Q: What is the target, and where is the site?

A: It is an HTH cro/C1-type domain-containing protein from Bacillales, possibly just one domain of it. A nanobody is modelled against a largely hydrophobic site formed by helices near both ends of the sequence, adjoining loops and the C-terminal tail. All structures and binding effects here are computed, and none is measured experimentally.

Q: Here is the target sequence: MDKEIIKFIRKNYNLSQREFAKMINCSFSLVALIEIGKRNVSDNIEKKIKNAFGLEAQDIESITSIIKEIGRGMPPFS

And here is the starting nanobody: QVQLQESGGGLVQPGGSLRLSCAASGFTAPLFVDNWVRQAPGEGREWVSSILGNGDITYYADSVKGRFTIARDNVKNTLYLLMDSLKSDDTAVYYCARTEPLIGGSEPVRVSWGQGTQVTVSS

Predicted starting complex, target first:
């Protein structure tokens, strides 16, 4: 899991960084540092995110696939 | 499953502007990406733009950067494409599409398509 997946989840749920931090039970500063690329997403933070949003590993793979294809400017859209 | 309906297409002169709308109805999953895709006569589908989340993260094809703006009204559950400085090469049927991750399925994603709206740029 990386910063792009976190931003995707946060934005789709219409959450501020502070609201997101509160929902997953971590500091606002940690969320902010992750999203600007100054901190990595630890396994512990990944577990907190999955727990808070009811996501399985399979769901993270699906989200990753969607973001990767957009970033490449290529559809899996058809 | 979500249902998508485009509107706002029409005939416009070069240099003109149009706003396309895409109304979403039915069940909406919490995680998705909204897209605009176009297809000119005799050509394949061309990705135009995508928007993630509540509208802060956007992507554009190079051919439309600086001229088109994608936006979403989350209260109305409506996707927009604001098209400025239109050219004859922009003539196409414009489709909205919603890409959703699938849980436990044989495929990682689902794409739901609208029926399209015609945009014609002609002098």
């Amino acid at each position: 899991m990386d910063k792009e997946i976190i931003k995707f989840i946060r934005k789709n749920y219409n959450l501020s960084q502070r609201e997101f931090a509160k929902m997953i039970n971590c500091s606002f500063s940690l969320v902010a540092l992750i999203e600007i690329g100054k901190r990595n997403v630890s396994d512990n933070i990944e577990k907190k995110i999955k727990n808070a949003f009811g996501l399985e590993a399979q769901d993270i793979e699906s989200i990753t696939s969607i973001i990767k294809e957009i970033g490449r400017g290529m559809p899996p859209f058809s | 499953q979500v249902q998508l309906q485009e509107s706002g297409g029409g005939l416009v002169q070069p240099g003109g502007s149009l706003r396309l709308s895409c109304a979403a109805s039915g069940f909406t999953a919490p995680l998705f990406v909204d897209n605009w895709v176009r297809q000119a006569p005799g050509e394949g589908r061309e990705w135009v733009s995508s928007i993630l989340g509540n509208g802060d993260i956007t992507y554009y094809a190079d051919s439309v950067k600086g001229r088109f703006t994608i936006a979403r009204d989350n209260v109305k559950n409506t996707l927009y494409l604001l098209m400025d400085s239109l050219k004859s090469d922009d003539t196409a049927v414009y489709y909205c599409a919603r890409t959703e991750p699938l849980i436990g399925g044989s495929e990682p994603v689902r794409v739901s398509w609208g029926q399209g709206t015609q945009v014609t740029v002609s002098s």

How do they meet?

A: With each chain numbered sequentially, rather than by an antibody scheme, CDR1 and CDR2 cover target Phe8, Ile70 and their neighbours. CDR3 lies along the helix bearing target Ile63 and Ile66, and framework tryptophans meet target Phe77. Each design is compared with the baseline, the best design so far.

Q: Summarise the binding consequence of p.Pro30Ile.

A: Enhanced binding is predicted. In CDR1, Pro30 rests against target Tyr13, while isoleucine also reaches Asn12. Hydrogen bonds appear from binder Gly53 and Asn54 to target Asn12 and Lys11 respectively, so the benefit may be partly indirect. This becomes the baseline.

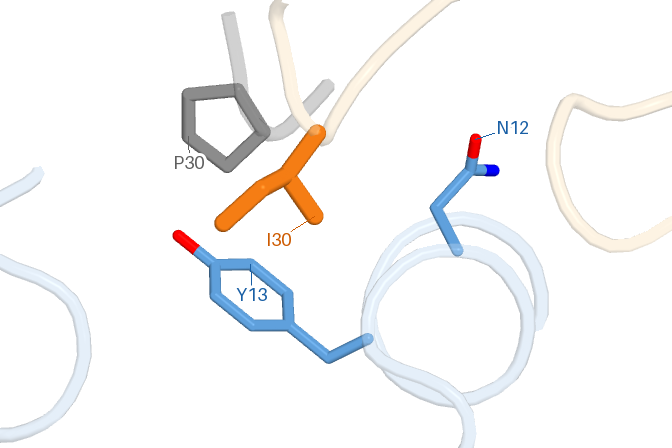
The p.Pro30Ile mutation, with the old side chain gray, the new one orange, and target Asn12 and Tyr13 blue. These views use one predicted model apiece and draw its polar contacts as dashes; the description keeps to bonds found in a majority of the models.

Q: Briefly: p.Phe32Tyr, p.Leu52Phe and p.Pro101Ile together, and binding?

A: They are predicted to improve it. CDR1 position 32 keeps its backbone hydrogen bond to target Asn12. In CDR2, Phe52 adds target Ile70 to leucine's contact with Phe8. In CDR3, Ile101 keeps target Ser62, Ile63 and Ile66 and gains Phe8. Fuller hydrophobic packing is a plausible reason, though no single mutation can be credited. All three carry forward.

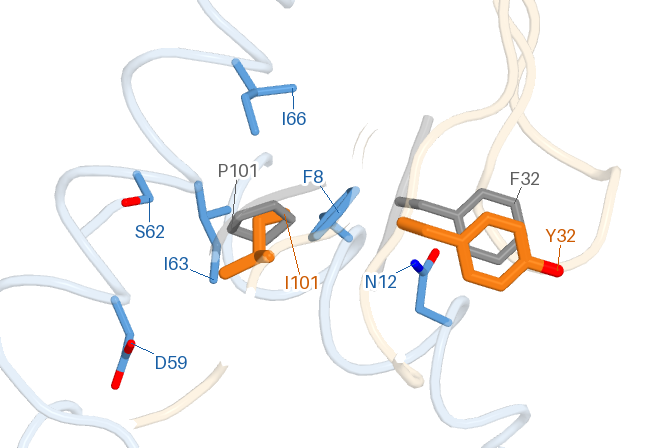
The p.Pro101Ile and p.Phe32Tyr mutations with target Phe8, Asn12, Asp59, Ser62, Ile63 and Ile66.

Q: What do p.Ser50Ile, p.Ile103Asn and p.Val111Tyr do to binding?

A: They greatly weaken predicted binding. In CDR2, Ile50 presses on target Ile70, which serine only grazes. In CDR3, Asn103 trades packing on target Leu55 for a hydrogen bond to the Gly54 backbone, and Tyr111 extends from target Phe77 to Ser78. Binder Val33 loses target Ile70. Crowding or lost hydrophobic contact could be responsible. The baseline stays.

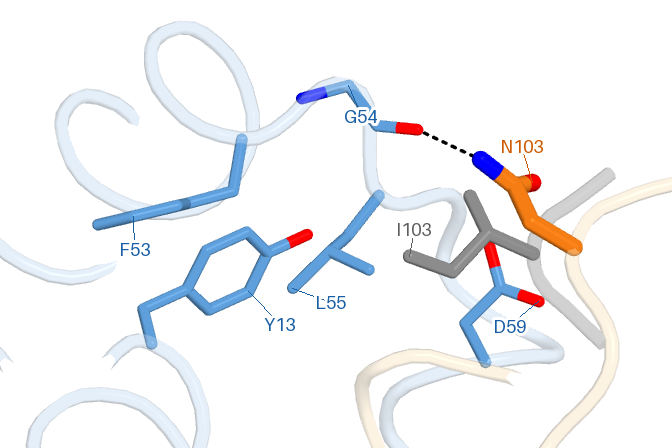
The p.Ile103Asn mutation with target Tyr13, Phe53, Gly54, Leu55 and Asp59.

Q: What is the consequence of p.Ile103Pro alone?

A: Essentially unaltered binding is expected, so it is not kept. Proline touches target Leu55 as isoleucine does, suggesting that either nonpolar side chain serves here.

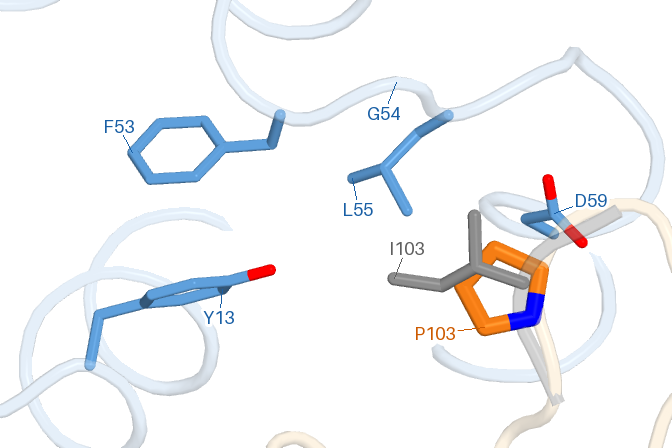
The p.Ile103Pro mutation beside target Tyr13, Leu55 and Asp59.

Q: Briefly: p.Leu31Phe and binding?

A: It sharply impairs modelled binding. Leu31 in CDR1 nestles among target Phe8, Asn12 and Tyr13. Phenylalanine additionally reaches target Ile9 and Ile63, but binder Ile30 and Gly53 lose their backbone hydrogen bonds to target Asn12, and binder Thr99 leaves target Ile66. The ring may be too bulky to fit without displacing its neighbours. Leucine stays.

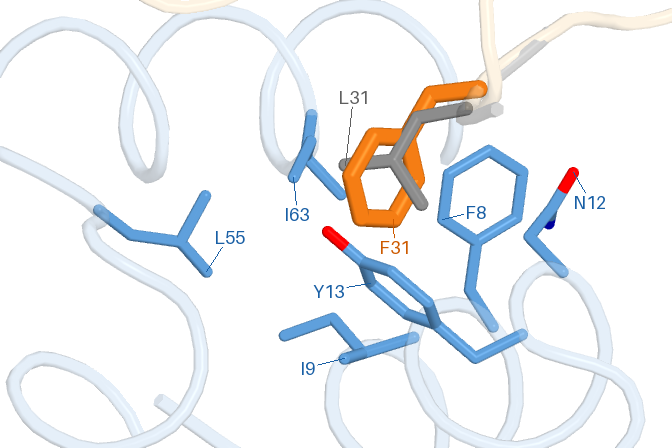
The p.Leu31Phe mutation among target Phe8, Ile9, Asn12, Tyr13, Leu55 and Ile63.

Q: What do p.Phe52Val, p.Tyr59Val and p.Ile103Lys do?

A: They weaken predicted binding and are dropped. In CDR2, Val52 holds target Phe8 but loses Ile70, while Val59 retains tyrosine's contact with target Ile70. Binder Lys103 keeps target Leu55, adds Asp59, and hydrogen-bonds to Tyr13 and the Phe53 backbone. Those polar gains may not repay the removal of two aromatic rings, but the effects cannot be separated.

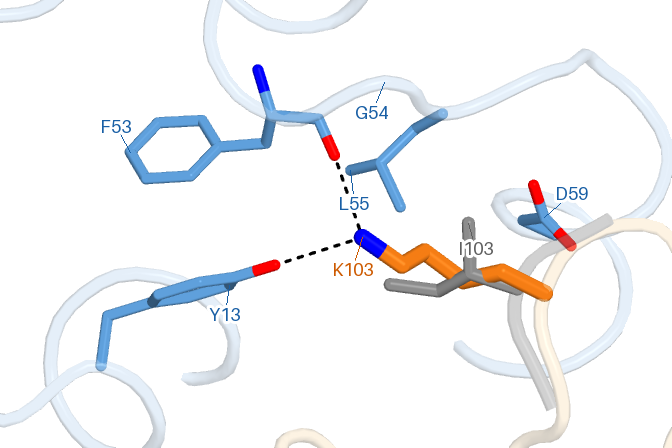
The p.Ile103Lys mutation with target Tyr13, Phe53, Leu55 and Asp59.

Q: Summarise the effect of p.Gly105Glu.

A: Computed binding is about the same. Gly105 in CDR3 has no lasting target contact, and glutamate makes a backbone hydrogen bond to target Gln58. Meanwhile, the bonds from binder Ile30 and Gly53 to target Asn12 disappear. Glycine remains.

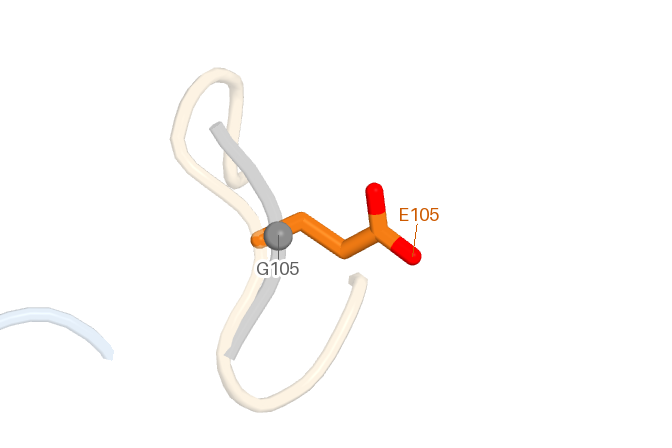
The p.Gly105Glu mutation, with no target residue near enough to draw.

Q: And p.Val109Ile?

A: No notable effect is predicted. Val109 in CDR3 only brushes target Ser62 and Ile66. The longer isoleucine settles against both, but that contact apparently adds little, and the baseline is unchanged.

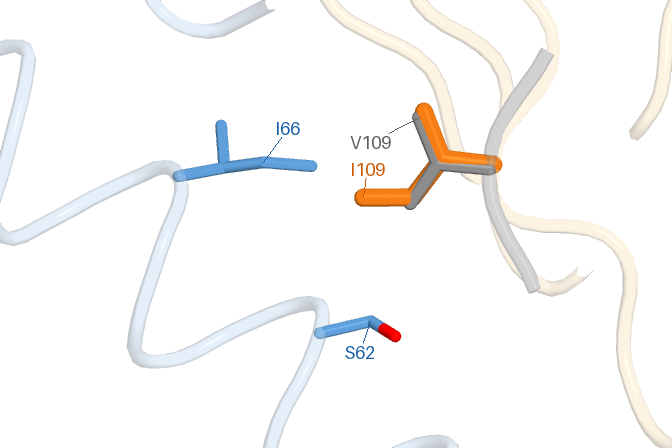
The p.Val109Ile mutation beside target Ser62 and Ile66.

Q: What does the reversion p.Ile30Pro do to binding?

A: Predicted binding holds steady. Proline keeps target Tyr13 and loses the backbone hydrogen bond to Asn12. Isoleucine's earlier advantage therefore seems to depend on the surrounding sequence, although it stays in the baseline.

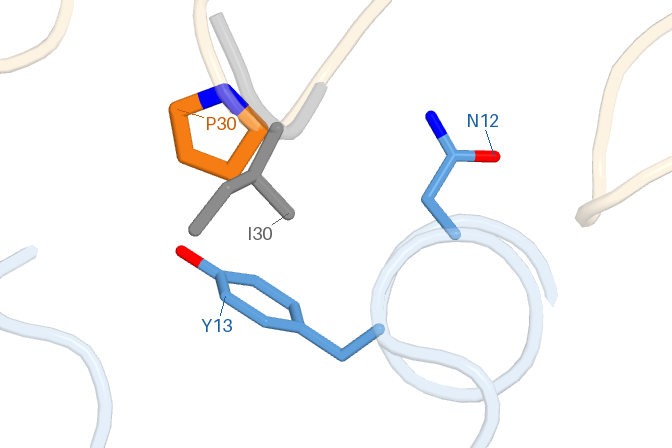
The p.Ile30Pro mutation beside target Asn12 and Tyr13.

Q: What is the binding consequence of p.Thr99Val?

A: Little change is expected. Thr99 in CDR3 touches target Ile66 and hydrogen-bonds to the Pro76 backbone. Valine, similar in shape but lacking the hydroxyl, keeps target Ile66 and exchanges that bond for contact with Phe77. The trade appears even, and threonine is retained.

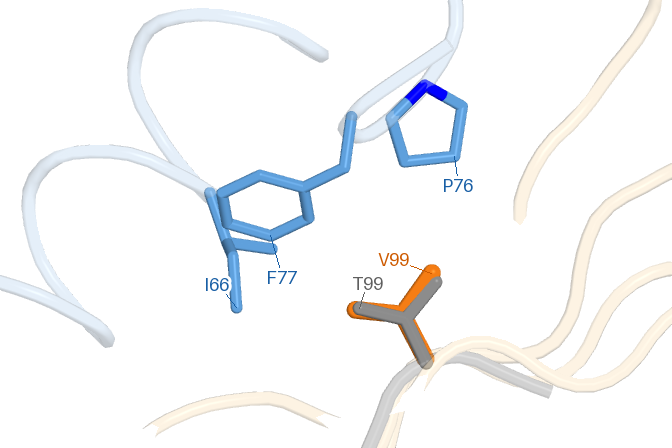
The p.Thr99Val mutation with target Ile66, Pro76 and Phe77.

Q: Briefly: p.Leu102Gly and binding?

A: It is predicted to impair it. Either residue at this CDR3 position merely grazes target Asp59, so direct contacts do not explain the result. Glycine may loosen the loop, and elsewhere binder Asp56 loses packing against target Lys11. Leucine stays.

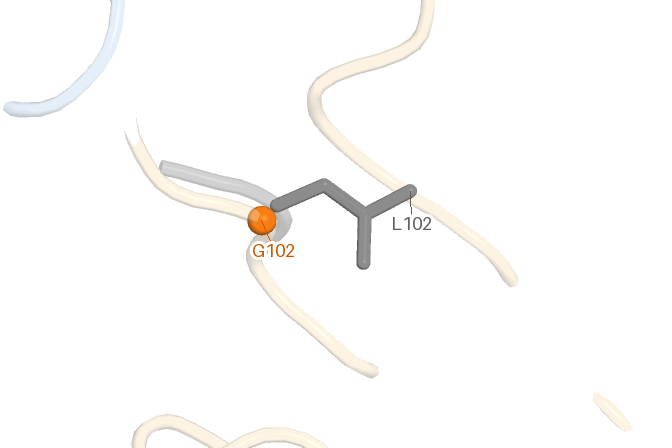
The p.Leu102Gly mutation, with no target residue close enough to show.

Q: What does p.Gly104Ala do?

A: Nothing notable to modelled binding, so it is left out. Both residues at this CDR3 position make a backbone hydrogen bond to target Asp59, and the added methyl group seems to offer little.

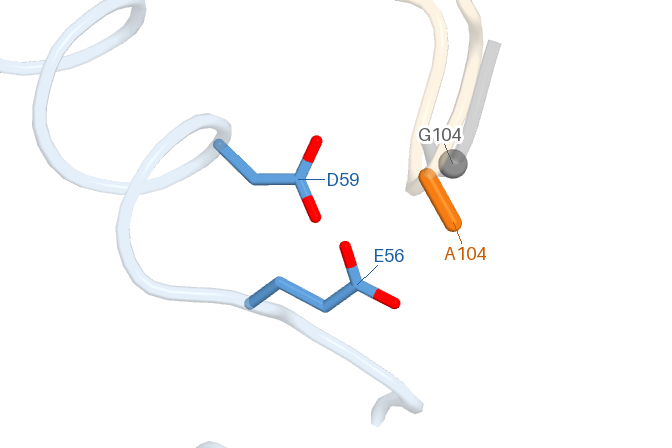
The p.Gly104Ala mutation near target Glu56 and Asp59.

Q: Summarise the binding consequence of p.Tyr32Arg.

A: Enhanced binding is predicted, making this the baseline. The contacts give no clear reason, since arginine makes the same backbone hydrogen bond to target Asn12 as tyrosine. Binder Ile30 now packs against that asparagine, but both it and binder Gly53 lose their hydrogen bonds there, and binder Phe52 loses target Ile70.

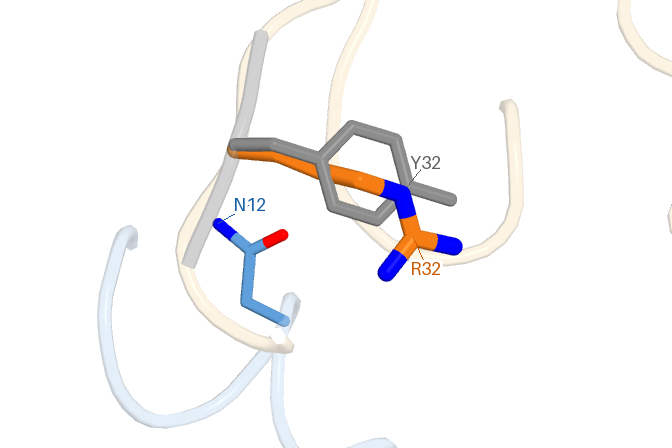
The p.Tyr32Arg mutation beside target Asn12.

Q: Briefly: p.Gly104Arg?

A: It has no appreciable effect on computed binding. In this baseline, Gly104 scarcely meets target Asp59. Arginine makes a backbone hydrogen bond to it and leans on target Glu56. A positive charge looks suited to these acidic residues, yet no salt bridge appears. Glycine remains.

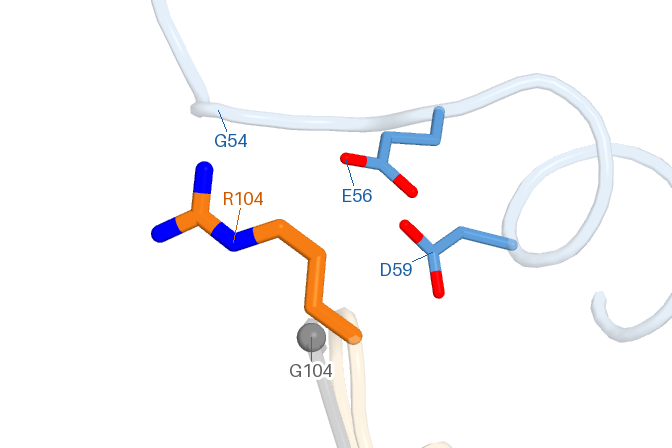
The p.Gly104Arg mutation near target Gly54, Glu56 and Asp59.

Q: What does p.Ile101Tyr do to binding?

A: It greatly weakens predicted binding. Binder Ile101 spans target Phe8, Ile63 and Ile66. Tyrosine keeps both isoleucines, touches target Ser62 and hydrogen-bonds to Asp59, but gives up Phe8. The starting proline also lacks that contact, which suggests that bridging the two helices matters here. Isoleucine stays.

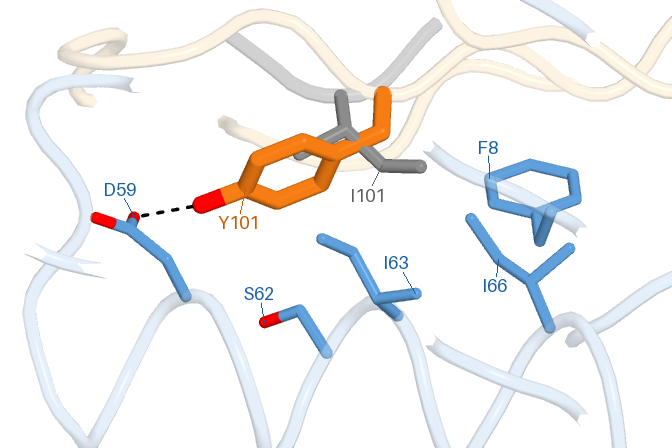
The p.Ile101Tyr mutation with target Phe8, Asp59, Ser62, Ile63 and Ile66.

Q: What is the combined consequence of p.Asn54Phe, p.Tyr59Ile and p.Ile103Tyr?

A: Much reduced binding is expected. In CDR2, Phe54 replaces a hydrogen bond to target Asn14 with simple packing, and position 59 still meets target Ile70. Binder Tyr103 keeps target Leu55 and adds a hydrogen bond to Tyr13. Taking away the target asparagine's polar partner may be costly, though no mutation is isolated. None is kept.

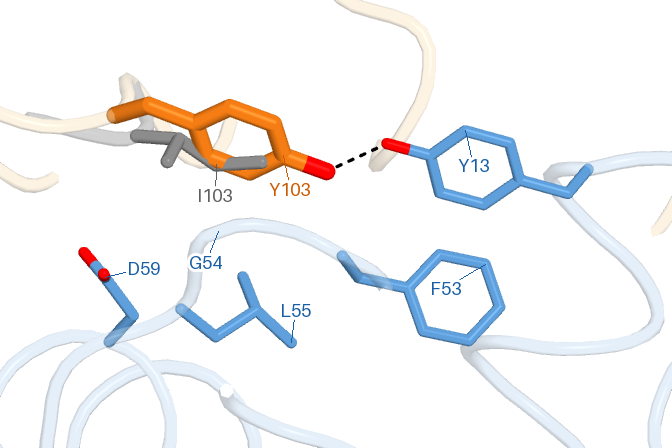
The p.Ile103Tyr mutation with target Tyr13, Phe53, Gly54, Leu55 and Asp59.

Q: Which design comes out best overall?

A: The one carrying p.Pro30Ile, p.Phe32Arg, p.Leu52Phe and p.Pro101Ile relative to the start. Its predicted binding is far better than the starting nanobody's, with moderate confidence in the modelled interface.

Its sequence is: QVQLQESGGGLVQPGGSLRLSCAASGFTAILRVDNWVRQAPGEGREWVSSIFGNGDITYYADSVKGRFTIARDNVKNTLYLLMDSLKSDDTAVYYCARTEILIGGSEPVRVSWGQGTQVTVSS

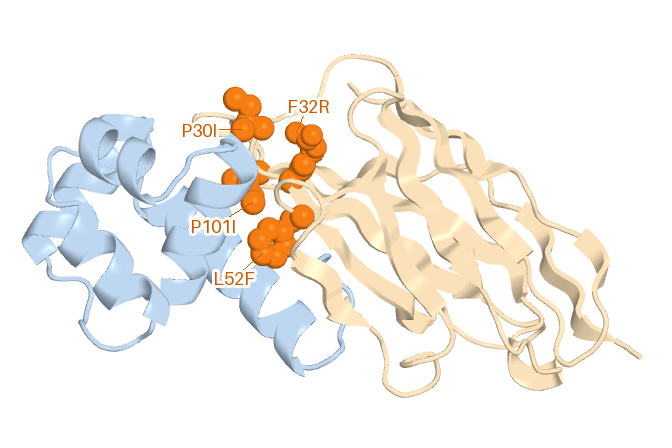
The whole final complex, with the target pale blue, the binder pale orange and side chains that differ from the start as orange spheres.

Q: So what does this target want from a binder?

A: The predictions favor well-fitted hydrophobic cover over target Phe8, Ile63, Ile66 and Ile70. On the binder, that means leucine at 31 and isoleucine at 101, supported by Val33 and the aromatic Phe52 and Tyr59, although those two rings are only varied alongside other mutations. Binder Val37, Val111 and Trp113 surround target Phe77, while binder Trp47 lies against the tail.

At the polar edge, the favored design has a backbone hydrogen bond from binder Arg32 to target Asn12, a hydrogen bond from binder Asn54 to target Asn14, and a salt bridge from binder Asp56 to target Lys11. Isoleucine or proline at binder position 103 covers target Leu55. Binder positions 99, 104, 105 and 109 tolerate the mutations tried without clear gain.

The predictions disfavor aromatic rings at binder positions 31 and 101, and glycine at 102. Every combination placing a polar side chain at 103 also fares worse, with the cause unresolved. Extra contacts or hydrogen bonds alone do not reliably improve predicted binding, and fit on the central hydrophobic patch appears to matter more.